Side-chain replacements in a minibinder against a UBC core domain-containing protein

The target is a UBC core domain-containing protein from Anaeromyxobacter dehalogenans.

Target sequence: MTPTRRGPNVPLRQVARMRALWPSMKHRLGPPHHRTVVWEGYLQPTPESPRYFIRVTYGPYTLPKVFVLSPKLRTDAPHVYPKDRSLCLYWPEEWRWSDGESIADTIMGWAALWLYYYEVWTATGEWMGPESPHATGTPKSPAVAA

Starting minibinder: MSVLRQFRSFERRAERLAERFGLGEEARRFLEEARSLMERGGPLLSPLFAFVVALKRGDREAAKEIAREFFRR

Computed backbone of the complex, before any changes:
């Protein structure tokens, strides 16, 4: 199962698909021996949303991660990994990344949905997106209604 | 899996919320339109966001007007 992460063209296939579906995302490649890629660009879940500047990171031995660089997310936002503040876009118990998946076809759309749920949460105090399987019956939004 | 699968939690919660205010049919129409746009690669709907926020705040009349304006076309 793990050998698929070592394909020599995996980051380049992701770059090609991202360019096709998300042309505003600009990429840069890491050193040739590491075959890592970073995208940066704007994501706007609705026409009335802020334009979120995001970074997507990926390499043959790492999972895709999405970071929101601006505007800054609230520090109490749910569904953010606490160590690096990357977005929690899926639950490993329900779905697993593999090198055959497409960042452009999965991760990017999920990031847009995450931002949509975040905006609803900031307005209402309720996270209306998927919950962790481990957080059964305990919705945690400390946001006070404005 | 697809963006649509991840959207189902929102759909269920939005519909249940709307039904508490007698607006279940409006919610279903909104959600059908949102799915259609997402299937075509389009943006998420701002009027749906506004509709849900109004319902969460208990403002049935605002939610109803948002739905009426969106579907007037």
């Amino acid at each position: 199962m793990t050998p698929t992460r070592r394909g020599p063209n995996v980051p380049l296939r992701q770059v090609a698909r991202m360019r096709a579906l998300w042309p505003s995302m600009k990429h840069r490649l890491g050193p040739p021996h590491h075959r890592t890629v970073v995208w940066e660009g704007y994501l706007q879940p609705t026409p009335e949303s802020p334009r979120y500047f995001i970074r997507v990171t990926y390499g043959p031995y790492t999972l895709p991660k999405v970071f929101v660089l601006s505007p800054k997310l609230r520090t109490d936002a749910p569904h953010v990994y606490p160590k690096d503040r990357s977005l929690c876009l899926y639950w490993p118990e329900e779905w697993r990344w593999s090198d055959g998946e497409s960042i452009a076809d999965t991760i990017m759309g999920w990031a847009a949905l995450w931002l949509y749920y975040y905006e609803v949460w900031t307005a209402t105090g309720e996270w209306m997106g998927p919950e962790s399987p481990h957080a059964t019956g305990t919705p945690k939004s400390p946001a006070v209604a404005a | 899996m697809s963006v649509l699968r991840q959207f189902r939690s929102f759909e269920r919660r939005a519909e249940r919320l709307a039904e508490r205010f007698g607006l279940g049919e409006e919610a279903r129409r909104f959600l059908e339109e949102a799915r259609s746009l997402m299937e075509r690669g389009g943006p998420l709907l701002s009027p749906l966001f506004a509709f849900v926020v109004a319902l969460k705040r208990g403002d049935r009349e605002a939610a109803k007007e948002i739905a009426r304006e969106f579907f007037r076309r």

Every structure and outcome here is computed, and none has been confirmed by experiment.

The first mutant combines R13Q and A14Y in the binder's first helix, and predicted binding is greatly reduced. In the starting design, Arg13 hydrogen-bonds to the backbone of target Trp127, rests against Met128 and forms a salt bridge with Glu131, while binder Ala14 only grazes Met128. The mutant cannot be placed reliably on the target. Lost charge or added bulk could be responsible, and the starting design remains the running best.

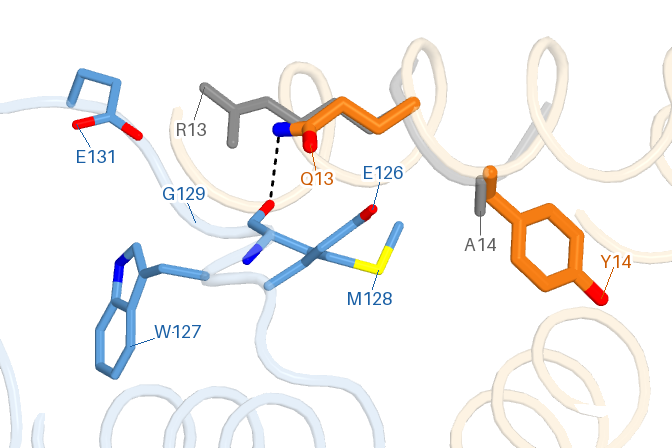
R13Q and A14Y near target Trp127, Met128 and Glu131, with old side chains in gray, new ones in orange and target residues in blue. Only one of the repeated predictions is pictured each time, with dashes for its possible hydrogen bonds; the text goes by what most predictions agree on, which may be fewer bonds.

R13K is predicted to be helpful and becomes the running best. Lysine keeps arginine's contacts with target Trp127, Met128 and Glu131 and adds a hydrogen bond to the backbone of Gly129, although binder Val52 slips away from Met128. Its compact charged tip may fit among this loop's backbone oxygens more easily than arginine's broad one.

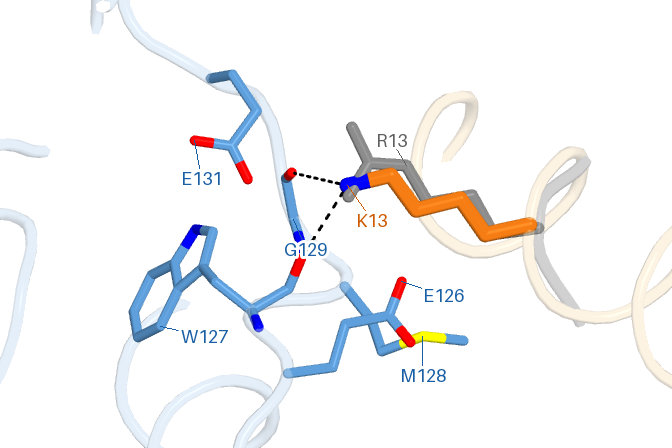
R13K beside target Trp127, Met128, Gly129 and Glu131.

With G42E, in the loop before the binder's third helix, predicted binding is reduced. Neither residue touches the target steadily, but nearby binder Leu44 loses its backbone hydrogen bond and packing with target Pro45, and binder Ser46 trades its hydrogen bond to target Thr46 for simple packing. Removing a flexible glycine may shift the loop. The running best stands.

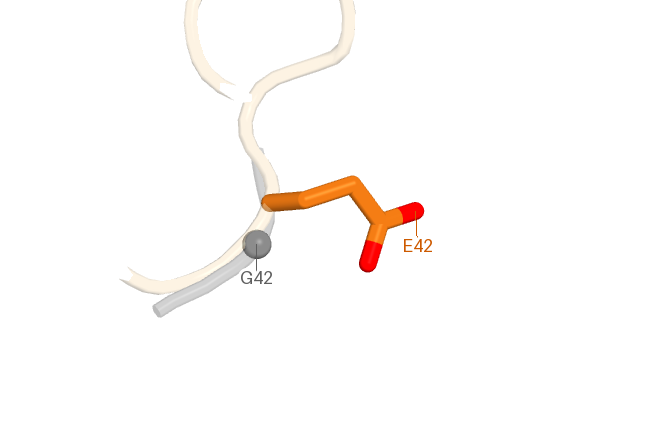
G42E, with no target residue close enough to be drawn.

Pairing V3Y in the first helix with M38E in the second makes the binder far less likely to bind, by the model, and both are dropped. Binder Val3 sits against target Gly109 and Leu113, and binder Met38 just brushes Leu113. No dependable complex emerges for the mutant. Tyrosine may be too large for the spot, or glutamate poorly suited to nonpolar surroundings.

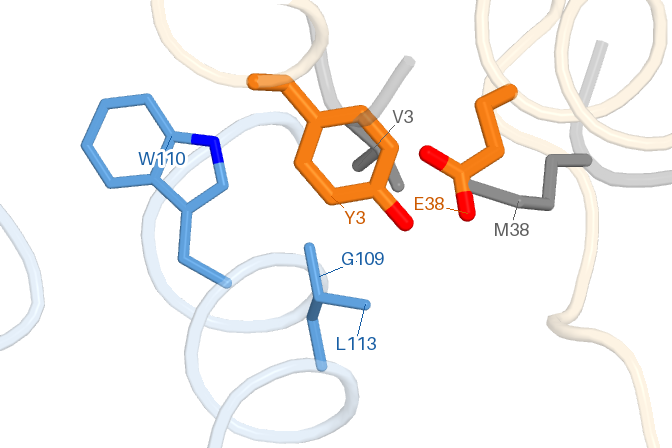
V3Y and M38E with target Gly109, Trp110 and Leu113.

G42E returns together with F49M in the third helix, and predicted binding is improved, making this the running best. Glu42 still has no steady partner. Like phenylalanine, Met49 packs against target Tyr116, Glu119 and Val120 and hydrogen-bonds to Tyr116 through its backbone. Since G42E alone is unfavorable, the gain points to F49M, perhaps because a flexible chain settles better here than a rigid ring. The contacts do not explain it, and some even disappear, including the bond from binder Lys13 to target Gly129.

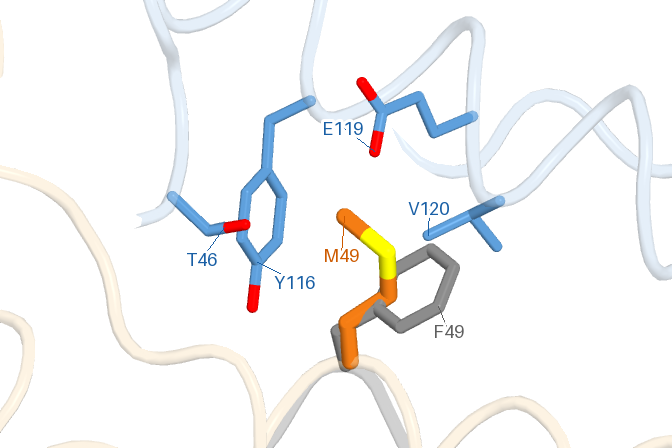
F49M against target Tyr116, Glu119 and Val120.

V3Y with A14M, both in the first helix, is predicted to be very harmful and is set aside. Binder Val3 touches target Gly109, Trp110 and Leu113, whereas Tyr3 keeps only Leu113. Met14, like alanine, hardly reaches target Met128. Glycine leaves a shallow patch on a helix that a small side chain can cover, so tyrosine's bulk is the likelier problem, though it is never tested alone.

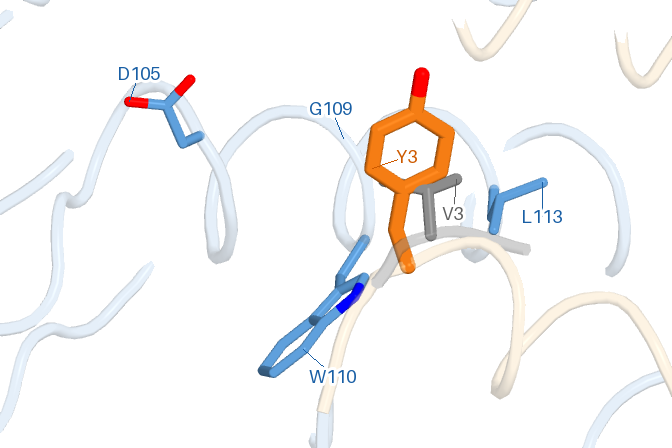
V3Y near target Gly109, Trp110 and Leu113.

Predicted binding is sharply reduced by K56E in the third helix, so lysine stays. Binder Lys56 lies against target Thr124 and Glu126 and forms a salt bridge with the latter. The model finds no trustworthy arrangement for the mutant. Reversing the charge presumably turns attraction to Glu126 into repulsion.

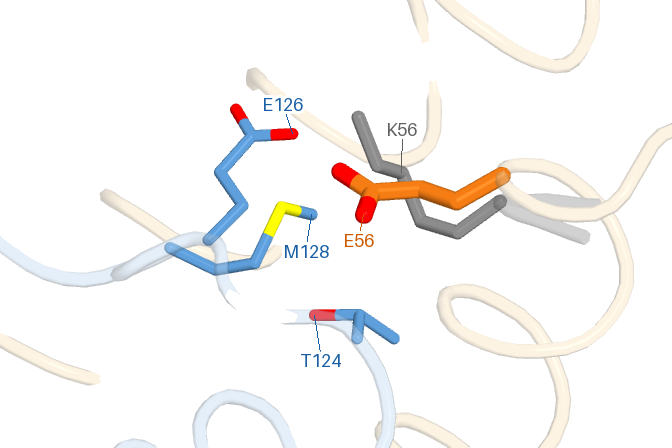
K56E near target Thr124 and Glu126, with the mutant laid onto the earlier design's pose.

F10V in the first helix is also predicted to be very harmful and is discarded. Binder Phe10 packs among target Tyr116, Tyr117 and Met128, and its backbone hydrogen-bonds to that of Met128. With valine, the binder's position becomes uncertain. A short, branched side chain probably cannot fill the space the ring occupies, and valine is also less comfortable in a helix.

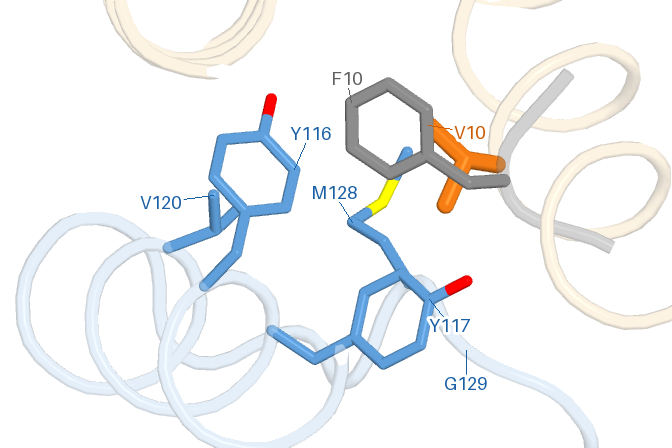
F10V among target Tyr116, Tyr117 and Met128.

The mutant carrying F10K and K13I is much less likely to bind, by the model, and is not kept. It too lacks a reliable placement. Lys10 would bring a charge into the hydrophobic site formed by target Tyr116, Tyr117 and Met128, while the Ile13 side chain could neither bond to Trp127 nor pair with Glu131. Either change might be enough.

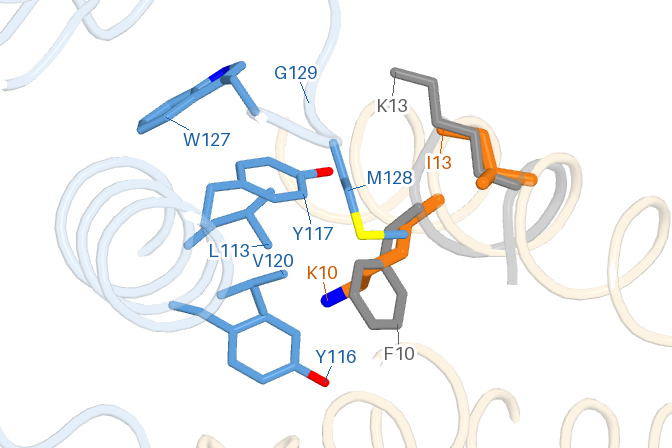
F10K and K13I near target Tyr116, Tyr117, Trp127 and Met128.

Next come Q6R in the first helix and S46P in the third, and predicted binding is greatly reduced. Arg6 retains glutamine's contacts with target Leu89, Trp110 and Tyr117, adding packing on Tyr90 and a salt bridge with Glu94. Pro46 touches target Thr46, Pro47 and Glu48 but lacks serine's hydrogen bond to Thr46, and binder Leu45 loses its backbone bond to target Tyr116. Proline may distort this junction of loop and helix. Despite the new salt bridge, the pair is rejected.

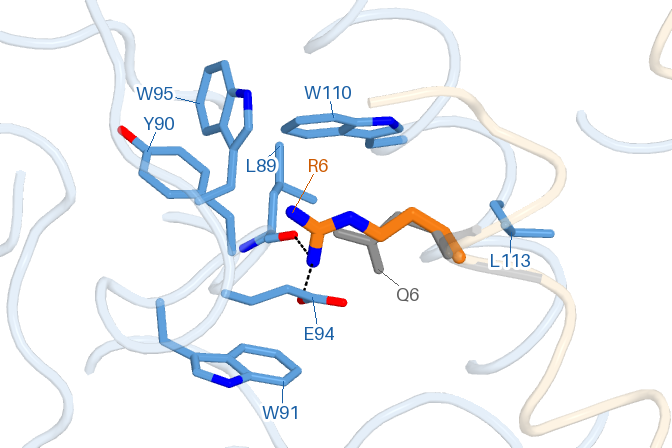
Q6R near target Leu89, Tyr90, Glu94 and Trp110.

F7M and S9F, in the first helix, are together predicted to be harmful, leaving the running best in place. Binder Phe7 packs on target Leu113, which Met7 only skims. Phe9 still lies against target Gly129 and Pro130 but lacks serine's hydrogen bonds to the backbone of Met128 and Gly129. Both losses are plausible causes, since an exposed backbone generally suits a small polar partner.

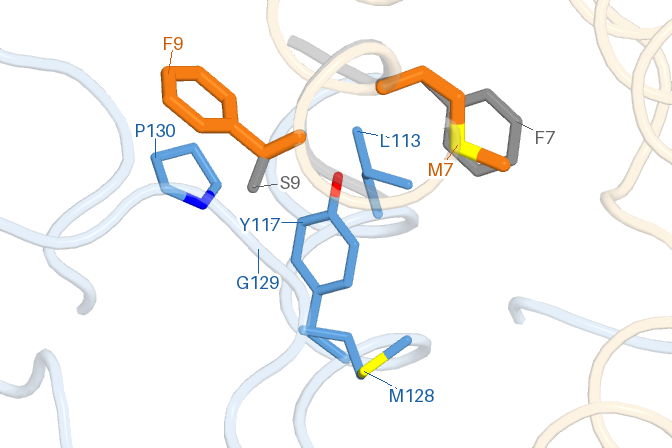
F7M and S9F beside target Leu113, Met128, Gly129 and Pro130.

With Q6N and S46Q, predicted binding is improved, and both enter the running best. Asn6 gives up glutamine's bond to target Leu89, keeps Trp110 and the backbone bond to Tyr117, and gains packing on Leu113 and Pro130 plus a side-chain hydrogen bond to Tyr117. Gln46 rests on target Thr46 and Glu48 without serine's hydrogen bond. Binder Phe7 now reaches target Tyr117, and binder Leu44 reaches Leu113. The shorter amide at position 6 may allow a closer fit, but the two replacements cannot be credited separately.

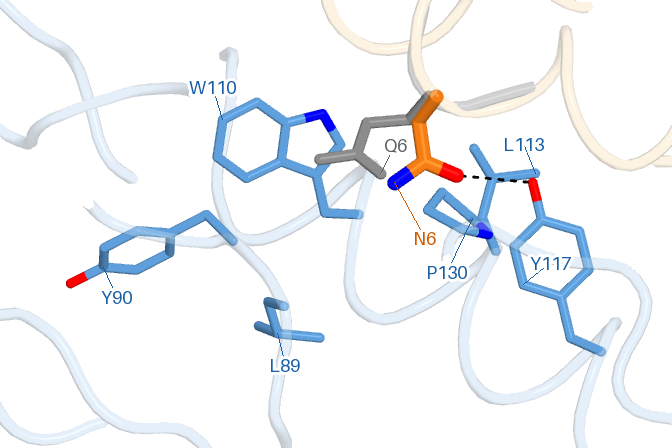
Q6N among target Trp110, Leu113, Tyr117 and Pro130.

V3R with N6S leaves the binder less likely to bind, by the model, and neither is retained. Arg3 touches target Gly109 and Trp110 in place of Gly109 and Leu113. Ser6 preserves the hydrogen bonds to target Tyr117 but loses asparagine's packing on Trp110, Leu113 and Pro130. Binder Leu44 also leaves Leu113, suggesting that poorer coverage of this hydrophobic residue contributes.

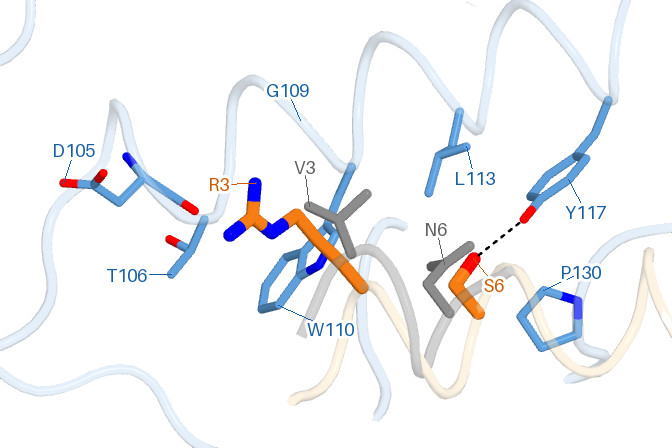
V3R and N6S near target Gly109, Trp110, Leu113 and Tyr117.

The combination of K13Q and the loop replacement L44R is predicted to be strongly harmful and goes no further. Gln13 packs on target Met128 and bonds to its backbone, but loses the Trp127 bond and the Glu131 salt bridge. Binder Leu44 packs on target Leu113 and Tyr116 and shares a backbone hydrogen bond with Pro45, whereas Arg44 only brushes Pro45 and Pro47. A charge pair and a hydrophobic anchor vanish together, so their shares of the effect are unknown.

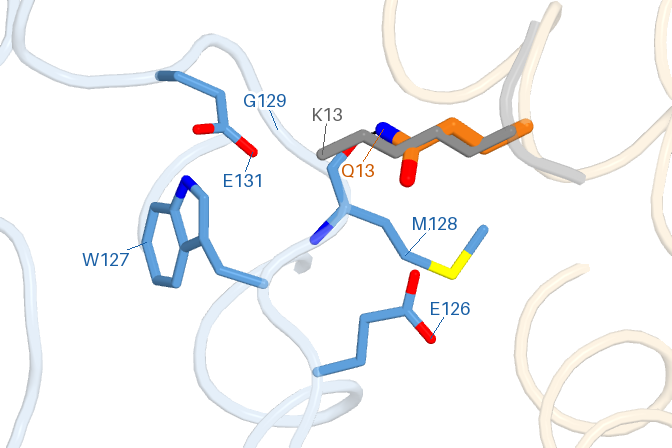
K13Q beside target Trp127, Met128 and Glu131.

Predicted binding is much reduced by N6S with M49Y, and the running best holds. Of asparagine's contacts, Ser6 keeps only the backbone bond to target Tyr117. Tyr49 has the same partners as methionine, target Tyr116, Glu119 and Val120. The loss at position 6 is the visible change, although a rigid ring at 49 may also fit less well, as phenylalanine appears to.

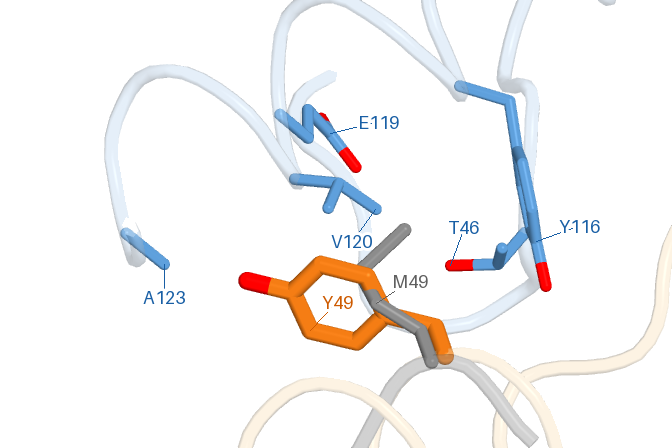
M49Y against target Tyr116, Glu119 and Val120.

Q46Y and L48Y, early in the third helix, are predicted to be very harmful as a pair and are left behind. Binder Tyr46 lies on target Thr46 and Glu48 just as glutamine does, and binder Tyr48, like leucine, scarcely meets target Tyr116. The contacts offer no explanation for the drop.

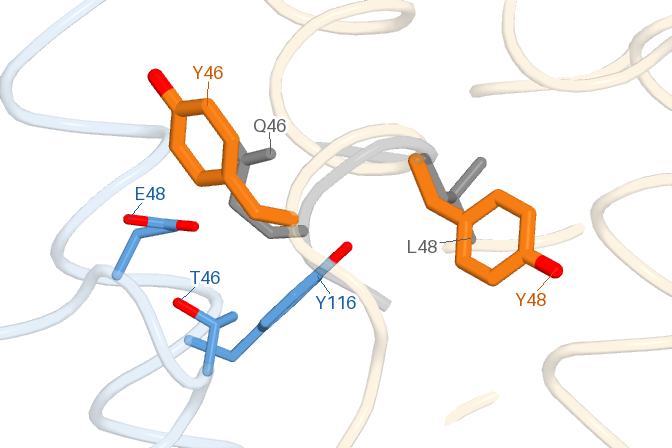
Q46Y and L48Y near target Thr46, Glu48 and Tyr116.

K13R with M49S is predicted to be harmless, scoring no clear gain, so the running best is unchanged. Arg13 matches lysine's contacts with target Trp127, Met128 and Glu131. Ser49 keeps its packing and backbone bond with target Tyr116 but no longer reaches Glu119 or Val120. Those outer contacts seem dispensable, at least in this combination.

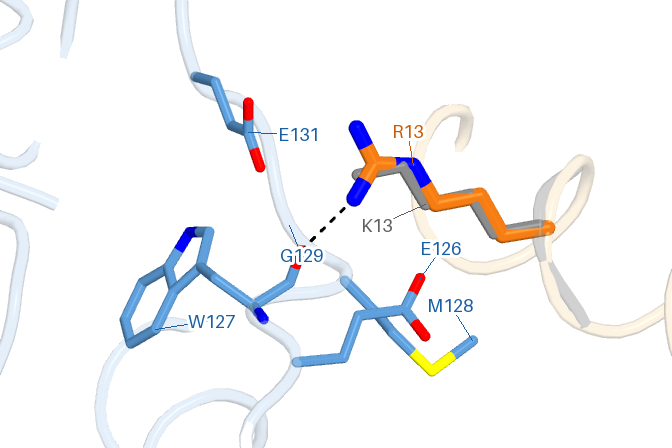
K13R beside target Trp127, Met128 and Glu131.

With L48W and M49K, the binder is far less likely to bind, by the model, and neither is adopted. Binder Trp48 remains at the fringe of target Tyr116. Lys49 keeps Tyr116 and Val120 and forms a salt bridge with Glu119, while binder Leu44 loses target Leu113. Bulk at 48 or a charge beside hydrophobic residues may outweigh the new ion pair.

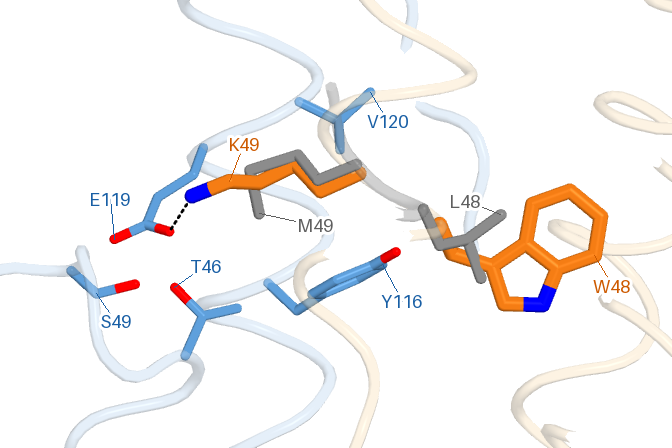
L48W and M49K near target Tyr116, Glu119 and Val120.

The best design overall carries Q6N, R13K, G42E, S46Q and F49M. Its interface is modelled with confidence, and its predicted binding is greatly improved over the start.

Final sequence: MSVLRNFRSFERKAERLAERFGLGEEARRFLEEARSLMERGEPLLQPLMAFVVALKRGDREAAKEIAREFFRR

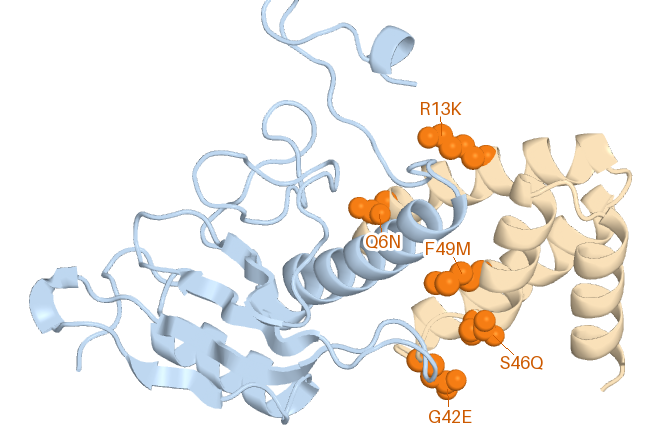
The final complex, with the target in pale blue, the binder in pale orange and side chains that differ from the start as orange spheres.

The predictions favor a binder that covers the target's helical face at Leu113, Tyr116 and Tyr117, along with Met128, using hydrophobic side chains. Binder Phe10 has the clearest support, joined by Phe7, Leu44 and a compact Val3. Methionine is favored over phenylalanine at 49, where serine also seems tolerated.

Around this core, the predictions favor positive charges at binder positions 13 and 56, facing target Glu131 and Glu126. Lysine leads arginine at 13 in the only isolated comparison. Small polar residues suit the nearby sites, with Asn6 bonding to target Tyr117 and Ser9 to the backbone of Met128 and Gly129. Gln46 is favored in company with Asn6, while Glu42 appears to be a passenger.

The predictions argue against shrinking Phe10 or reversing the charge at 56. With less certainty, because they come in pairs, they also disfavor removing the charge at 13, serine at 6, arginine at 44, proline at 46 and large rings at 3, 9, 46 or 48. A new salt bridge is no guarantee of better predicted binding, especially where existing packing or backbone hydrogen bonds are lost.